Antibody Fv design against an Actinomycetes NAD(P)H-binding protein

This site on an NAD(P)H-binding protein from Actinomycetes posed a mixed chemical problem. Charged side chains and exposed backbone lay beside small nonpolar patches, spread over helices, strands and loops. Covering such a surface displaces water, which is favorable over hydrocarbon but costly for polar groups left without partners. All structures and outcomes described here were computed, not measured.

Target sequence: MRVFLAGATGAIGRRLVPLLTANGHEVIGTTRSPDKGESLRRLGAEPVVMDGLDRGAVLQAVTGAEPDIVIQQQTALSGKLNMRRFDQSFAVTNELRIRGTQYLLEAAIAAGASRLLAQSYTGRPMVWF

Starting design: VH: QVQLQQSGPDVVRPGVSVKISCKGSGYDFTDFYVHWVKQSHAKSLEWIGVIVVKIDLIKYNQKFKGKAAITVDKSSSTAYLELARLTSEDSAIYYCASRGRGSAFPYWGQGTSVTVSS VL: DIVLTQSPATLSVTPGDSVSLSCRASQTVMRSLHWYQQKSHESPRLLIKYVSTLESGIPSRFSGSGSGTDFTLSINSVETEDFGMYFCQQQLLWSITFGAGTKLELK

Here is the predicted structure of the unmutated complex.
Amino acid sequence: MRVFLAGATGAIGRRLVPLLTANGHEVIGTTRSPDKGESLRRLGAEPVVMDGLDRGAVLQAVTGAEPDIVIQQQTALSGKLNMRRFDQSFAVTNELRIRGTQYLLEAAIAAGASRLLAQSYTGRPMVWF
Amino acid sequence: QVQLQQSGPDVVRPGVSVKISCKGSGYDFTDFYVHWVKQSHAKSLEWIGVIVVKIDLIKYNQKFKGKAAITVDKSSSTAYLELARLTSEDSAIYYCASRGRGSAFPYWGQGTSVTVSS
Amino acid sequence: DIVLTQSPATLSVTPGDSVSLSCRASQTVMRSLHWYQQKSHESPRLLIKYVSTLESGIPSRFSGSGSGTDFTLSINSVETEDFGMYFCQQQLLWSITFGAGTKLELK
Repeated sequence: MRVFLAGATGAIGRRLVPLLTANGHEVIGTTRSPDKGESLRRLGAEPVVMDGLDRGAVLQAVTGAEPDIVIQQQTALSGKLNMRRFDQSFAVTNELRIRGTQYLLEAAIAAGASRLLAQSYTGRPMVWF
Repeated sequence: QVQLQQSGPDVVRPGVSVKISCKGSGYDFTDFYVHWVKQSHAKSLEWIGVIVVKIDLIKYNQKFKGKAAITVDKSSSTAYLELARLTSEDSAIYYCASRGRGSAFPYWGQGTSVTVSS
Repeated sequence: DIVLTQSPATLSVTPGDSVSLSCRASQTVMRSLHWYQQKSHESPRLLIKYVSTLESGIPSRFSGSGSGTDFTLSINSVETEDFGMYFCQQQLLWSITFGAGTKLELK
């Protein structure tokens, strides 16, 4: 199957890519950072640079990928947390969780994907379709 | 029973435009990507562009920007390819093609021959 | 652009022969490599999708293999209905290209 993994360079994403490829899946993985493309390819994924809060970019990336499954793993809480910026980082992560997932869902429907997998705020998976 | 029915052949003079239609049936047309492909007399196939009908997203092969315009009429389940300022280089068979679920092109129109003659 | 190079350009065979057609990509296309047959005066017909998945209604004498940049379409025991052109095609995101084709013809 082909998997579109939004947030492929995050803590969960970079561990998930090798597991998916080892099970025979093709992975197209997103990152916000253009310089992480080579590291995604080394993990076995084809990289796409994408801002998950840019609806047009999400629609274009997902429909171009033509995935069977879309997985949402985007977050802004990666790396070192700064207590002075905690509310801002958490607010961006909430926008990625809500609006980013809505954009991914719209794109997955347009691409004809069979499933969208996302993580709820409590860490439980959410499955659409 | 997905079918893509294209408009008939055109013979036109250089410098005019032509508009080719592709009517889809047998499936919900808004779920289609409609691709356009050129096949020249050298037998090569070139991708022109696509419309992702559900979201009105249009992508072009850079080679065809300014030459081709892709549009859709959802109410009639018809996509269009307009070719501008035709020259003899534009003489070819033009196909519409669609993916079903997933990639590749399982569905093709019958082709529309465009001949540009003086 | 991702260039697909097909070889040979022409393959002359007798019905019953087994053949292999090559498609090489200028960079990895993962498994997004597909094969089409086109007979005279007809539209292309999808044979194999994703390197090795046989499209519904295609005879089992057709098979596909390969990975990365090197792909093969095999026809086991060619039949007279198999003569025509064979194209490979890749789609990596919005990069969509076709090979120049291999003509399969009667010897």

H: and L: mark the binder's heavy and light chains, and target residues carry no prefix. Numbering is sequential along each chain. At the start, heavy-chain loops met the target from Leu59 to Glu66 and at Ala110, while the light chain reached Arg2, Glu26, Ile28 and Glu46 and shared the helix around Thr63. Each candidate was made from, and compared with, the best design up to that point, called the working design.

1. H:Ile55 to Arg, L:Tyr50 to Asn and L:Gln91 to His were together predicted to make binding far worse. H:Ile55 had rested against Leu59 and Ala110, L:Gln91 had only grazed Gly64 and Glu66, and L:Tyr50 had no consistent partner. The candidate could not be placed reliably on the target. A charge on a nonpolar patch was a plausible cause, though the mutations were not separated.

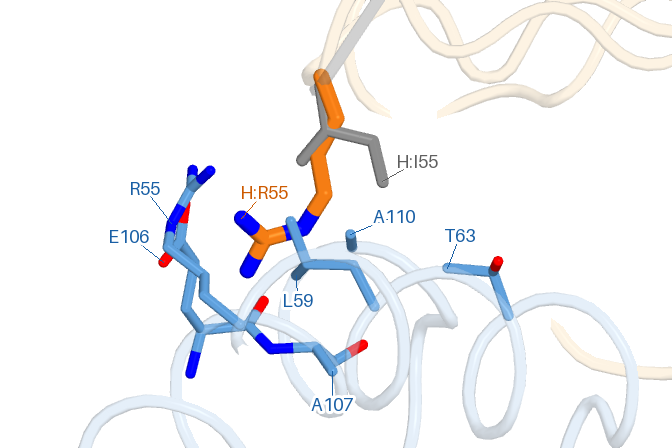
H:Ile55 to Arg, overlaid on the earlier pose near Leu59, Thr63 and Ala110, with the old side chain gray, the new one orange and target residues blue. Each close-up shows one of several predicted models, with close polar atoms joined by dashes; the description keeps to bonds found in a majority of the models.

2. With H:Arg99 to Ile and L:Trp94 to Ser, predicted affinity decreased sharply. H:Arg99 had lain against Glu66, while L:Trp94 had covered Thr63 and Gly64 and hydrogen-bonded to the Gln60 backbone. No dependable pose emerged, perhaps because the pair removed both a positive charge beside an acid and a broad ring over the helix.

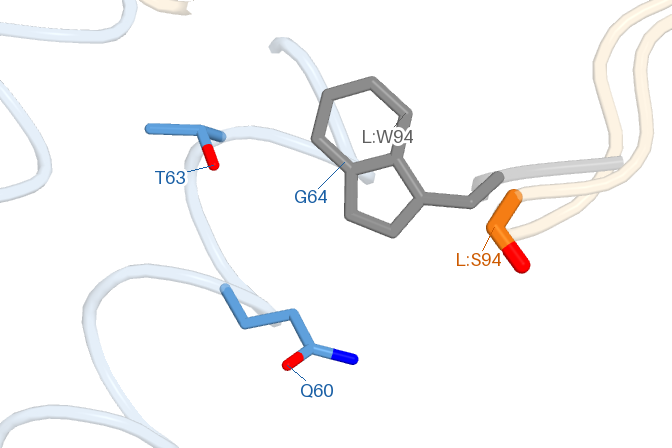
L:Trp94 to Ser, overlaid on the earlier pose beside Gln60, Thr63 and Gly64.

3. The candidate carrying H:Tyr33 to Asp and L:Leu93 to Ile was predicted to bind far worse. H:Tyr33 had hydrogen-bonded to the Thr63 backbone and touched Glu66, and L:Leu93 had nestled among Ile28, Val48 and Ala65. The new pose was uncertain. Aspartate may have repelled Glu66, and isoleucine, which branches closer to the backbone, may have fitted the nonpolar patch poorly.

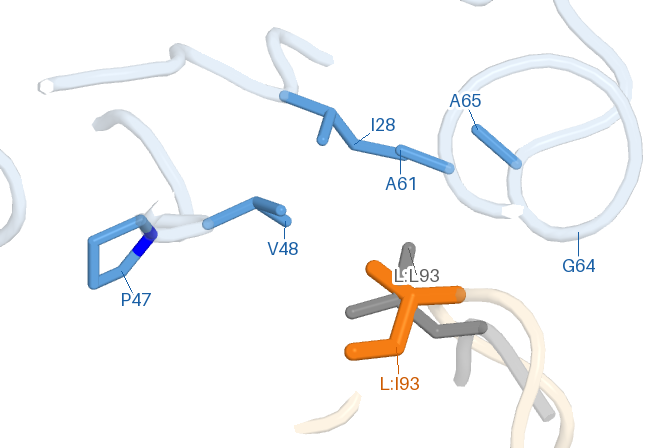
L:Leu93 to Ile among Ile28, Val48 and Ala65.

4. After H:Ile55 to Ser, L:Met30 to Tyr and L:Arg31 to Lys, the modelled interface deteriorated severely. H:Ile55 had contacted Leu59 and Ala110, L:Met30 had spanned Glu26 and Glu46, and L:Arg31 had bonded to Glu26 through its own backbone. Lost nonpolar surface or an ill-fitting ring could have contributed, but without a trustworthy pose the cause stayed open.

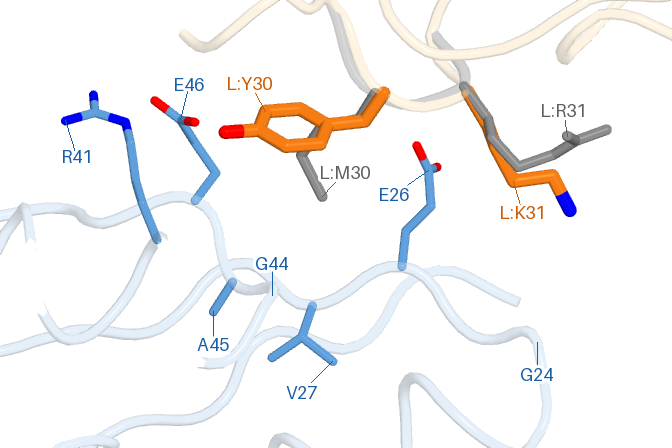
L:Met30 to Tyr and L:Arg31 to Lys, overlaid on the earlier pose near Glu26 and Glu46.

5. Combining H:Tyr33 to Leu, H:Leu57 to Val and L:Leu92 to Phe greatly decreased predicted affinity. Leucine could not supply the tyrosine's hydrogen bond to Thr63, valine shortened a side chain that had reached Gln60, and phenylalanine added bulk where L:Leu92 had met Glu46. Any of these might have mattered, as the new contacts could not be established.

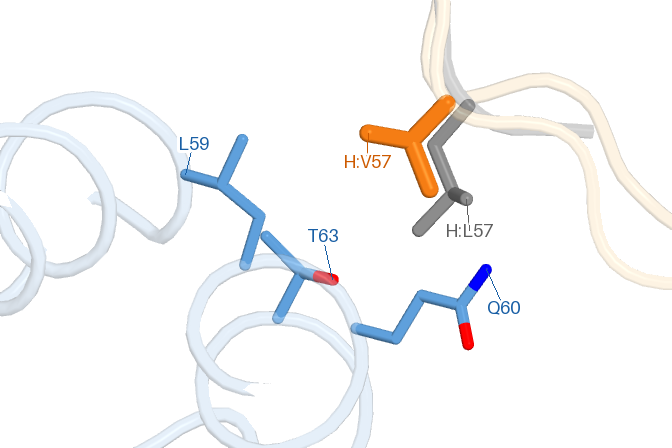
H:Leu57 to Val beside Leu59, Gln60 and Thr63.

6. With H:Tyr33 to Arg and L:Tyr50 to Glu, predicted affinity increased, and both mutations entered the working design. H:Arg33 preserved the hydrogen bond to the Thr63 backbone and added a salt bridge to Glu66, whereas L:Glu50, like the tyrosine, had no regular contact. Elsewhere, H:Arg101 gained bonds to the backbone of Pro67, Ala111 and Gly112, while H:Ile55 lost Leu59 and H:Ser103 lost its bond to Glu66. Arginine's ability to serve both a carbonyl and a carboxylate offered a plausible explanation, although neither mutation was tested alone.

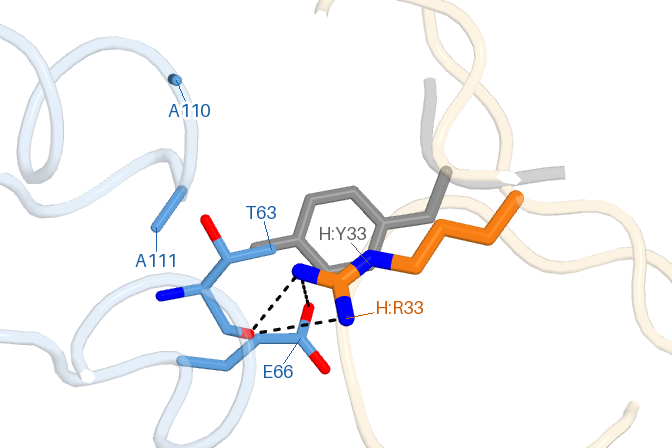
H:Tyr33 to Arg beside Thr63 and Glu66.

7. H:Gly102 to Arg improved the modelled interface and was carried forward. The position kept its backbone hydrogen bond to Glu66, and the new side chain bonded to the Glu66 backbone and formed a salt bridge with Asp68. H:Ile55 also regained Leu59. These gains apparently outweighed the cost of lying against the like-charged Arg2.

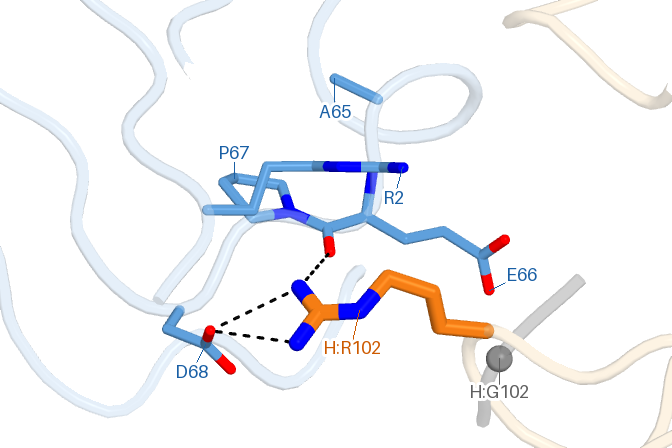
H:Gly102 to Arg with Arg2, Glu66 and Asp68.

8. The candidate with H:Leu57 to Phe and H:Arg101 to Gly was predicted to bind worse. H:Arg101 had paired with Asp68 and bonded to the backbone of Glu66, Pro67, Ala111 and Gly112, whereas glycine merely brushed Glu66. H:Phe57 kept Gln60 but lost Thr63, and H:Lys59 lost its bond to Gln60. Removal of the arginine network seemed the likeliest cause, though the phenylalanine may have contributed.

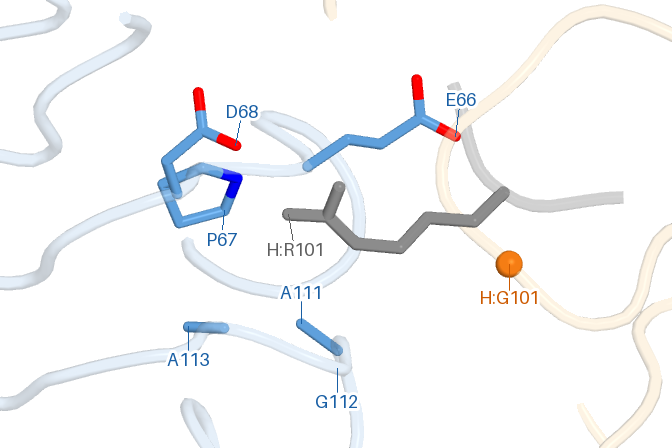
H:Arg101 to Gly near Glu66, Pro67, Asp68, Ala111 and Gly112.

9. H:Leu57 to Ile left predicted affinity about the same and was not retained. Isoleucine kept the contacts with Gln60 and Thr63 and added Leu59, while H:Ile55 reached Ala110. This helix face seemed to accept either isomer, and the extra contacts brought no clear benefit.

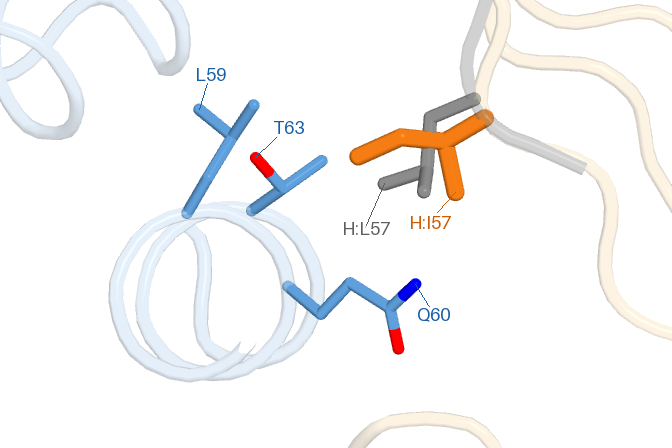
H:Leu57 to Ile against Leu59, Gln60 and Thr63.

10. After H:Asp31 to Glu, the modelled interface was essentially unchanged, and the working design stood. Neither residue engaged the target consistently, so lengthening the side chain at constant charge presumably had little to act on.

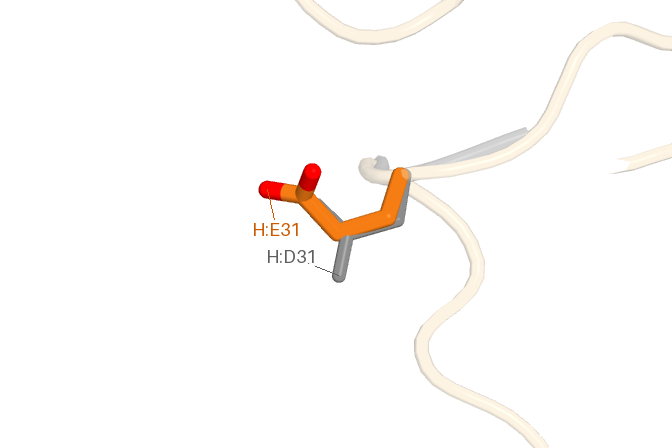
H:Asp31 to Glu, with no target residue close enough to draw.

11. The H:Gly100 to Leu candidate was predicted to bind about as well as the working design and was set aside. Glycine had grazed Glu66, and leucine found no lasting partner, although neighboring H:Arg101 gained packing against Glu66. There appeared to be room for a side chain but little for it to grip.

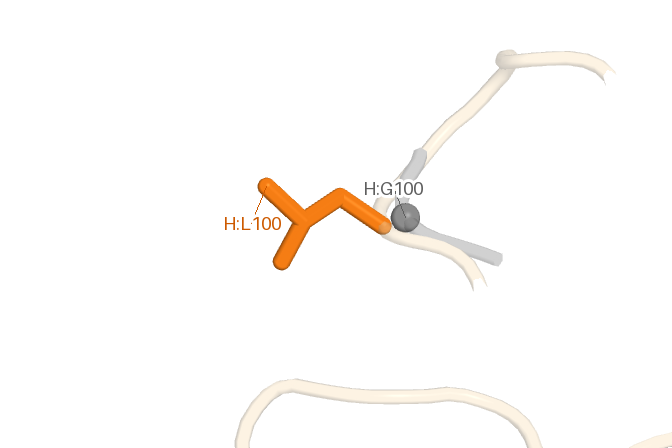
H:Gly100 to Leu, with no target residue within drawing range.

12. Predicted affinity decreased with H:Arg99 to Ile, H:Arg101 to Lys and L:Arg31 to Asn. H:Ile99 gave up a salt bridge to Glu66, and H:Lys101 kept neither the Asp68 bridge nor the bonds to target backbone. L:Asn31 preserved its predecessor's Glu26 contacts. The individual costs were unresolved, but the lysine's behavior suggested that charge alone could not replace arginine's flat array of hydrogen-bond donors.

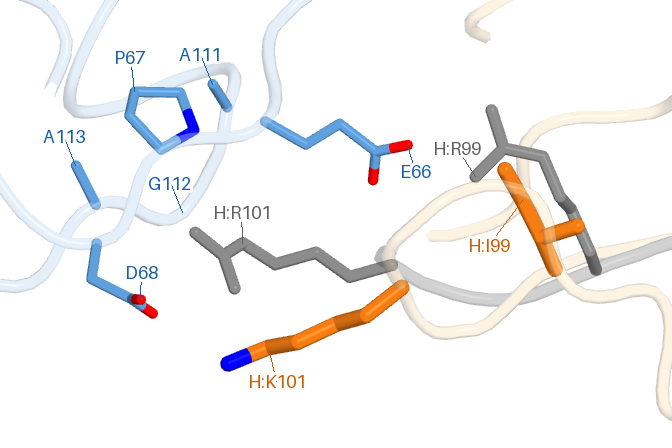
H:Arg101 to Lys and H:Arg99 to Ile near Glu66, Asp68 and Gly112.

13. The modelled interface deteriorated with H:Gly100 to Asp and L:Leu92 to Gln. L:Gln92 stayed against Glu46 and added a hydrogen bond to it. H:Asp100, like glycine, scarcely reached Glu66, but H:Arg101 lost its bonds to the Glu66 and Ala111 backbone and its packing on Gly112. A new negative charge near an acidic loop may have unsettled that arginine, though the glutamine could not be excluded.

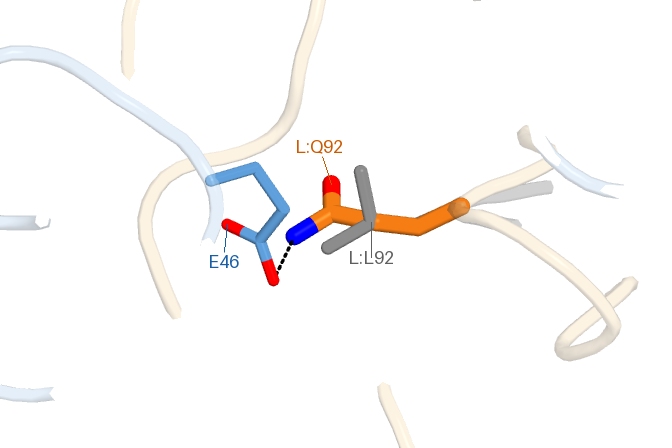
L:Leu92 to Gln beside Glu46.

14. H:Asp28 to Asn made no appreciable difference to predicted affinity and was not kept. Neither side chain held a target contact, which suggested that this charge lay too far from the target's acids for its removal to matter.

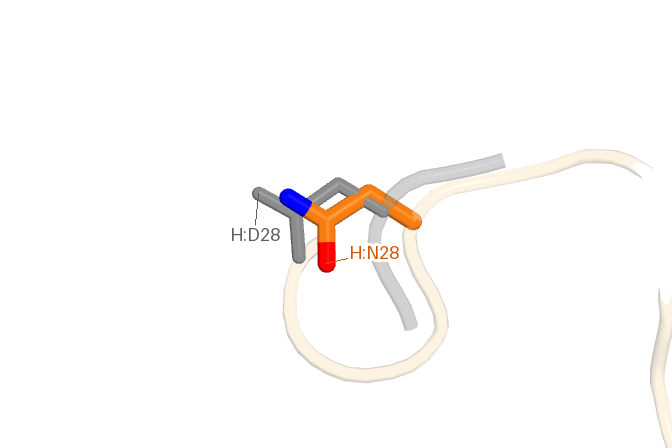
H:Asp28 to Asn, with no target residue near enough to show.

15. With L:Trp94 to Lys, the candidate was predicted to bind worse. Tryptophan had lain across Gln60, Thr63 and Gly64 and bonded to the Gln60 backbone, whereas lysine made no persistent contact. H:Val52, H:Ile55 and H:Lys59 also lost contacts along that helix, despite some gains nearby. This single mutation pointed to the value of the indole, which can lie flat over a glycine while donating a hydrogen bond.

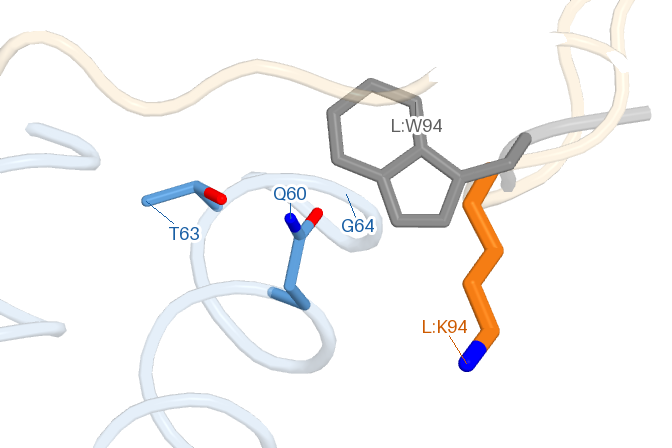
L:Trp94 to Lys beside Gln60, Thr63 and Gly64.

16. H:Arg102 to Tyr together with L:Leu92 to Ala decreased predicted affinity. H:Tyr102 still lay against Arg2 and Glu66 and removed the like-charge pairing, but it traded the Asp68 salt bridge for a hydrogen bond and lost the side-chain bond to the Glu66 backbone. L:Ala92 no longer reached Glu46. Weaker charge pairing, lost packing or both could have been responsible.

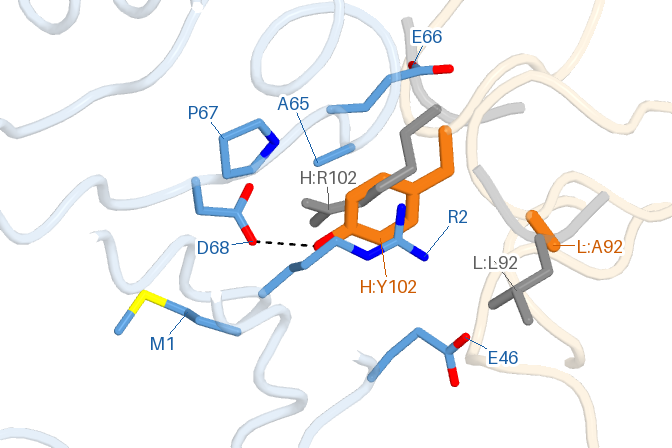
H:Arg102 to Tyr and L:Leu92 to Ala with Arg2, Glu46, Glu66 and Asp68.

17. The candidate carrying H:Ile55 to Leu, H:Leu57 to Ile and L:Glu50 to Tyr was predicted to bind better and became the working design. H:Leu55 exchanged Leu59 for Thr63 and Ala110, while H:Ile57 took up Leu59 alongside Gln60 and Thr63. The restored L:Tyr50 had no regular partner. Elsewhere, H:Arg102 gained a salt bridge to Glu26, L:Gln27 bonded to Glu46, and the L:Leu92 backbone bonded to Arg2. Since H:Leu57 to Ile alone had been neutral, the gain seemed to require at least one other mutation, perhaps through a joint fit of the two aliphatic side chains.

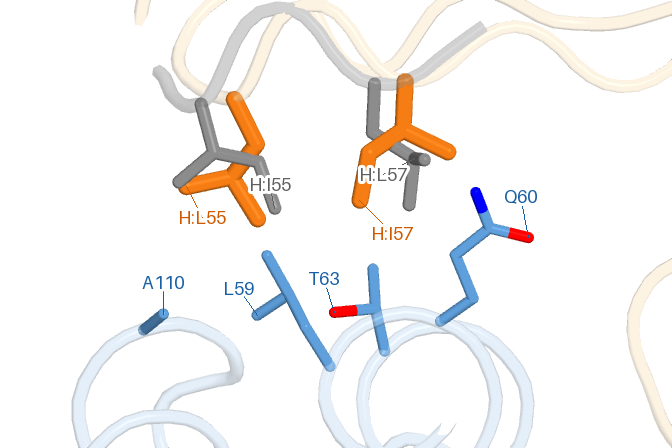
H:Leu57 to Ile and H:Ile55 to Leu against Leu59, Gln60, Thr63 and Ala110.

Candidate 17 was the best overall and was predicted to bind far better than the start, with a confidently modelled interface. Its net mutations were H:Tyr33 to Arg, H:Ile55 to Leu, H:Leu57 to Ile and H:Gly102 to Arg.

Final design: VH: QVQLQQSGPDVVRPGVSVKISCKGSGYDFTDFRVHWVKQSHAKSLEWIGVIVVKLDIIKYNQKFKGKAAITVDKSSSTAYLELARLTSEDSAIYYCASRGRRSAFPYWGQGTSVTVSS VL: DIVLTQSPATLSVTPGDSVSLSCRASQTVMRSLHWYQQKSHESPRLLIKYVSTLESGIPSRFSGSGSGTDFTLSINSVETEDFGMYFCQQQLLWSITFGAGTKLELK

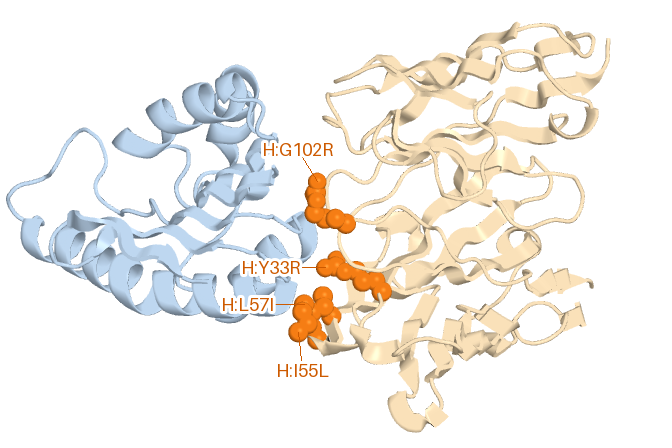
The whole final complex, with the target pale blue, the binder pale orange and side chains that differ from the start as orange spheres.

The predictions favored arginines around the target's Glu66 to Asp68 loop, where they could meet both carboxylates and backbone carbonyls. H:Arg33 and H:Arg99 paired with Glu66, H:Arg101 held Asp68 and nearby backbone, and H:Arg102 reached Asp68 or, in the final design, Glu26. Only H:Arg102 had its benefit isolated. On the helix from Leu59 to Gly64, the models favored the ring of L:Trp94 and branched nonpolar side chains, H:Leu55 and H:Ile57. They also retained L:Leu92 against Glu46 and L:Leu93 against Ile28 and Ala65.

The predictions disfavored lysine in place of L:Trp94. With less certainty, because the mutations came in groups, they argued against acids at H:33 or H:100, polar or charged side chains at H:55, and replacing the interface arginines or L:Leu92 and L:Leu93. Single mutations at positions with little or no target contact offered no predicted gain.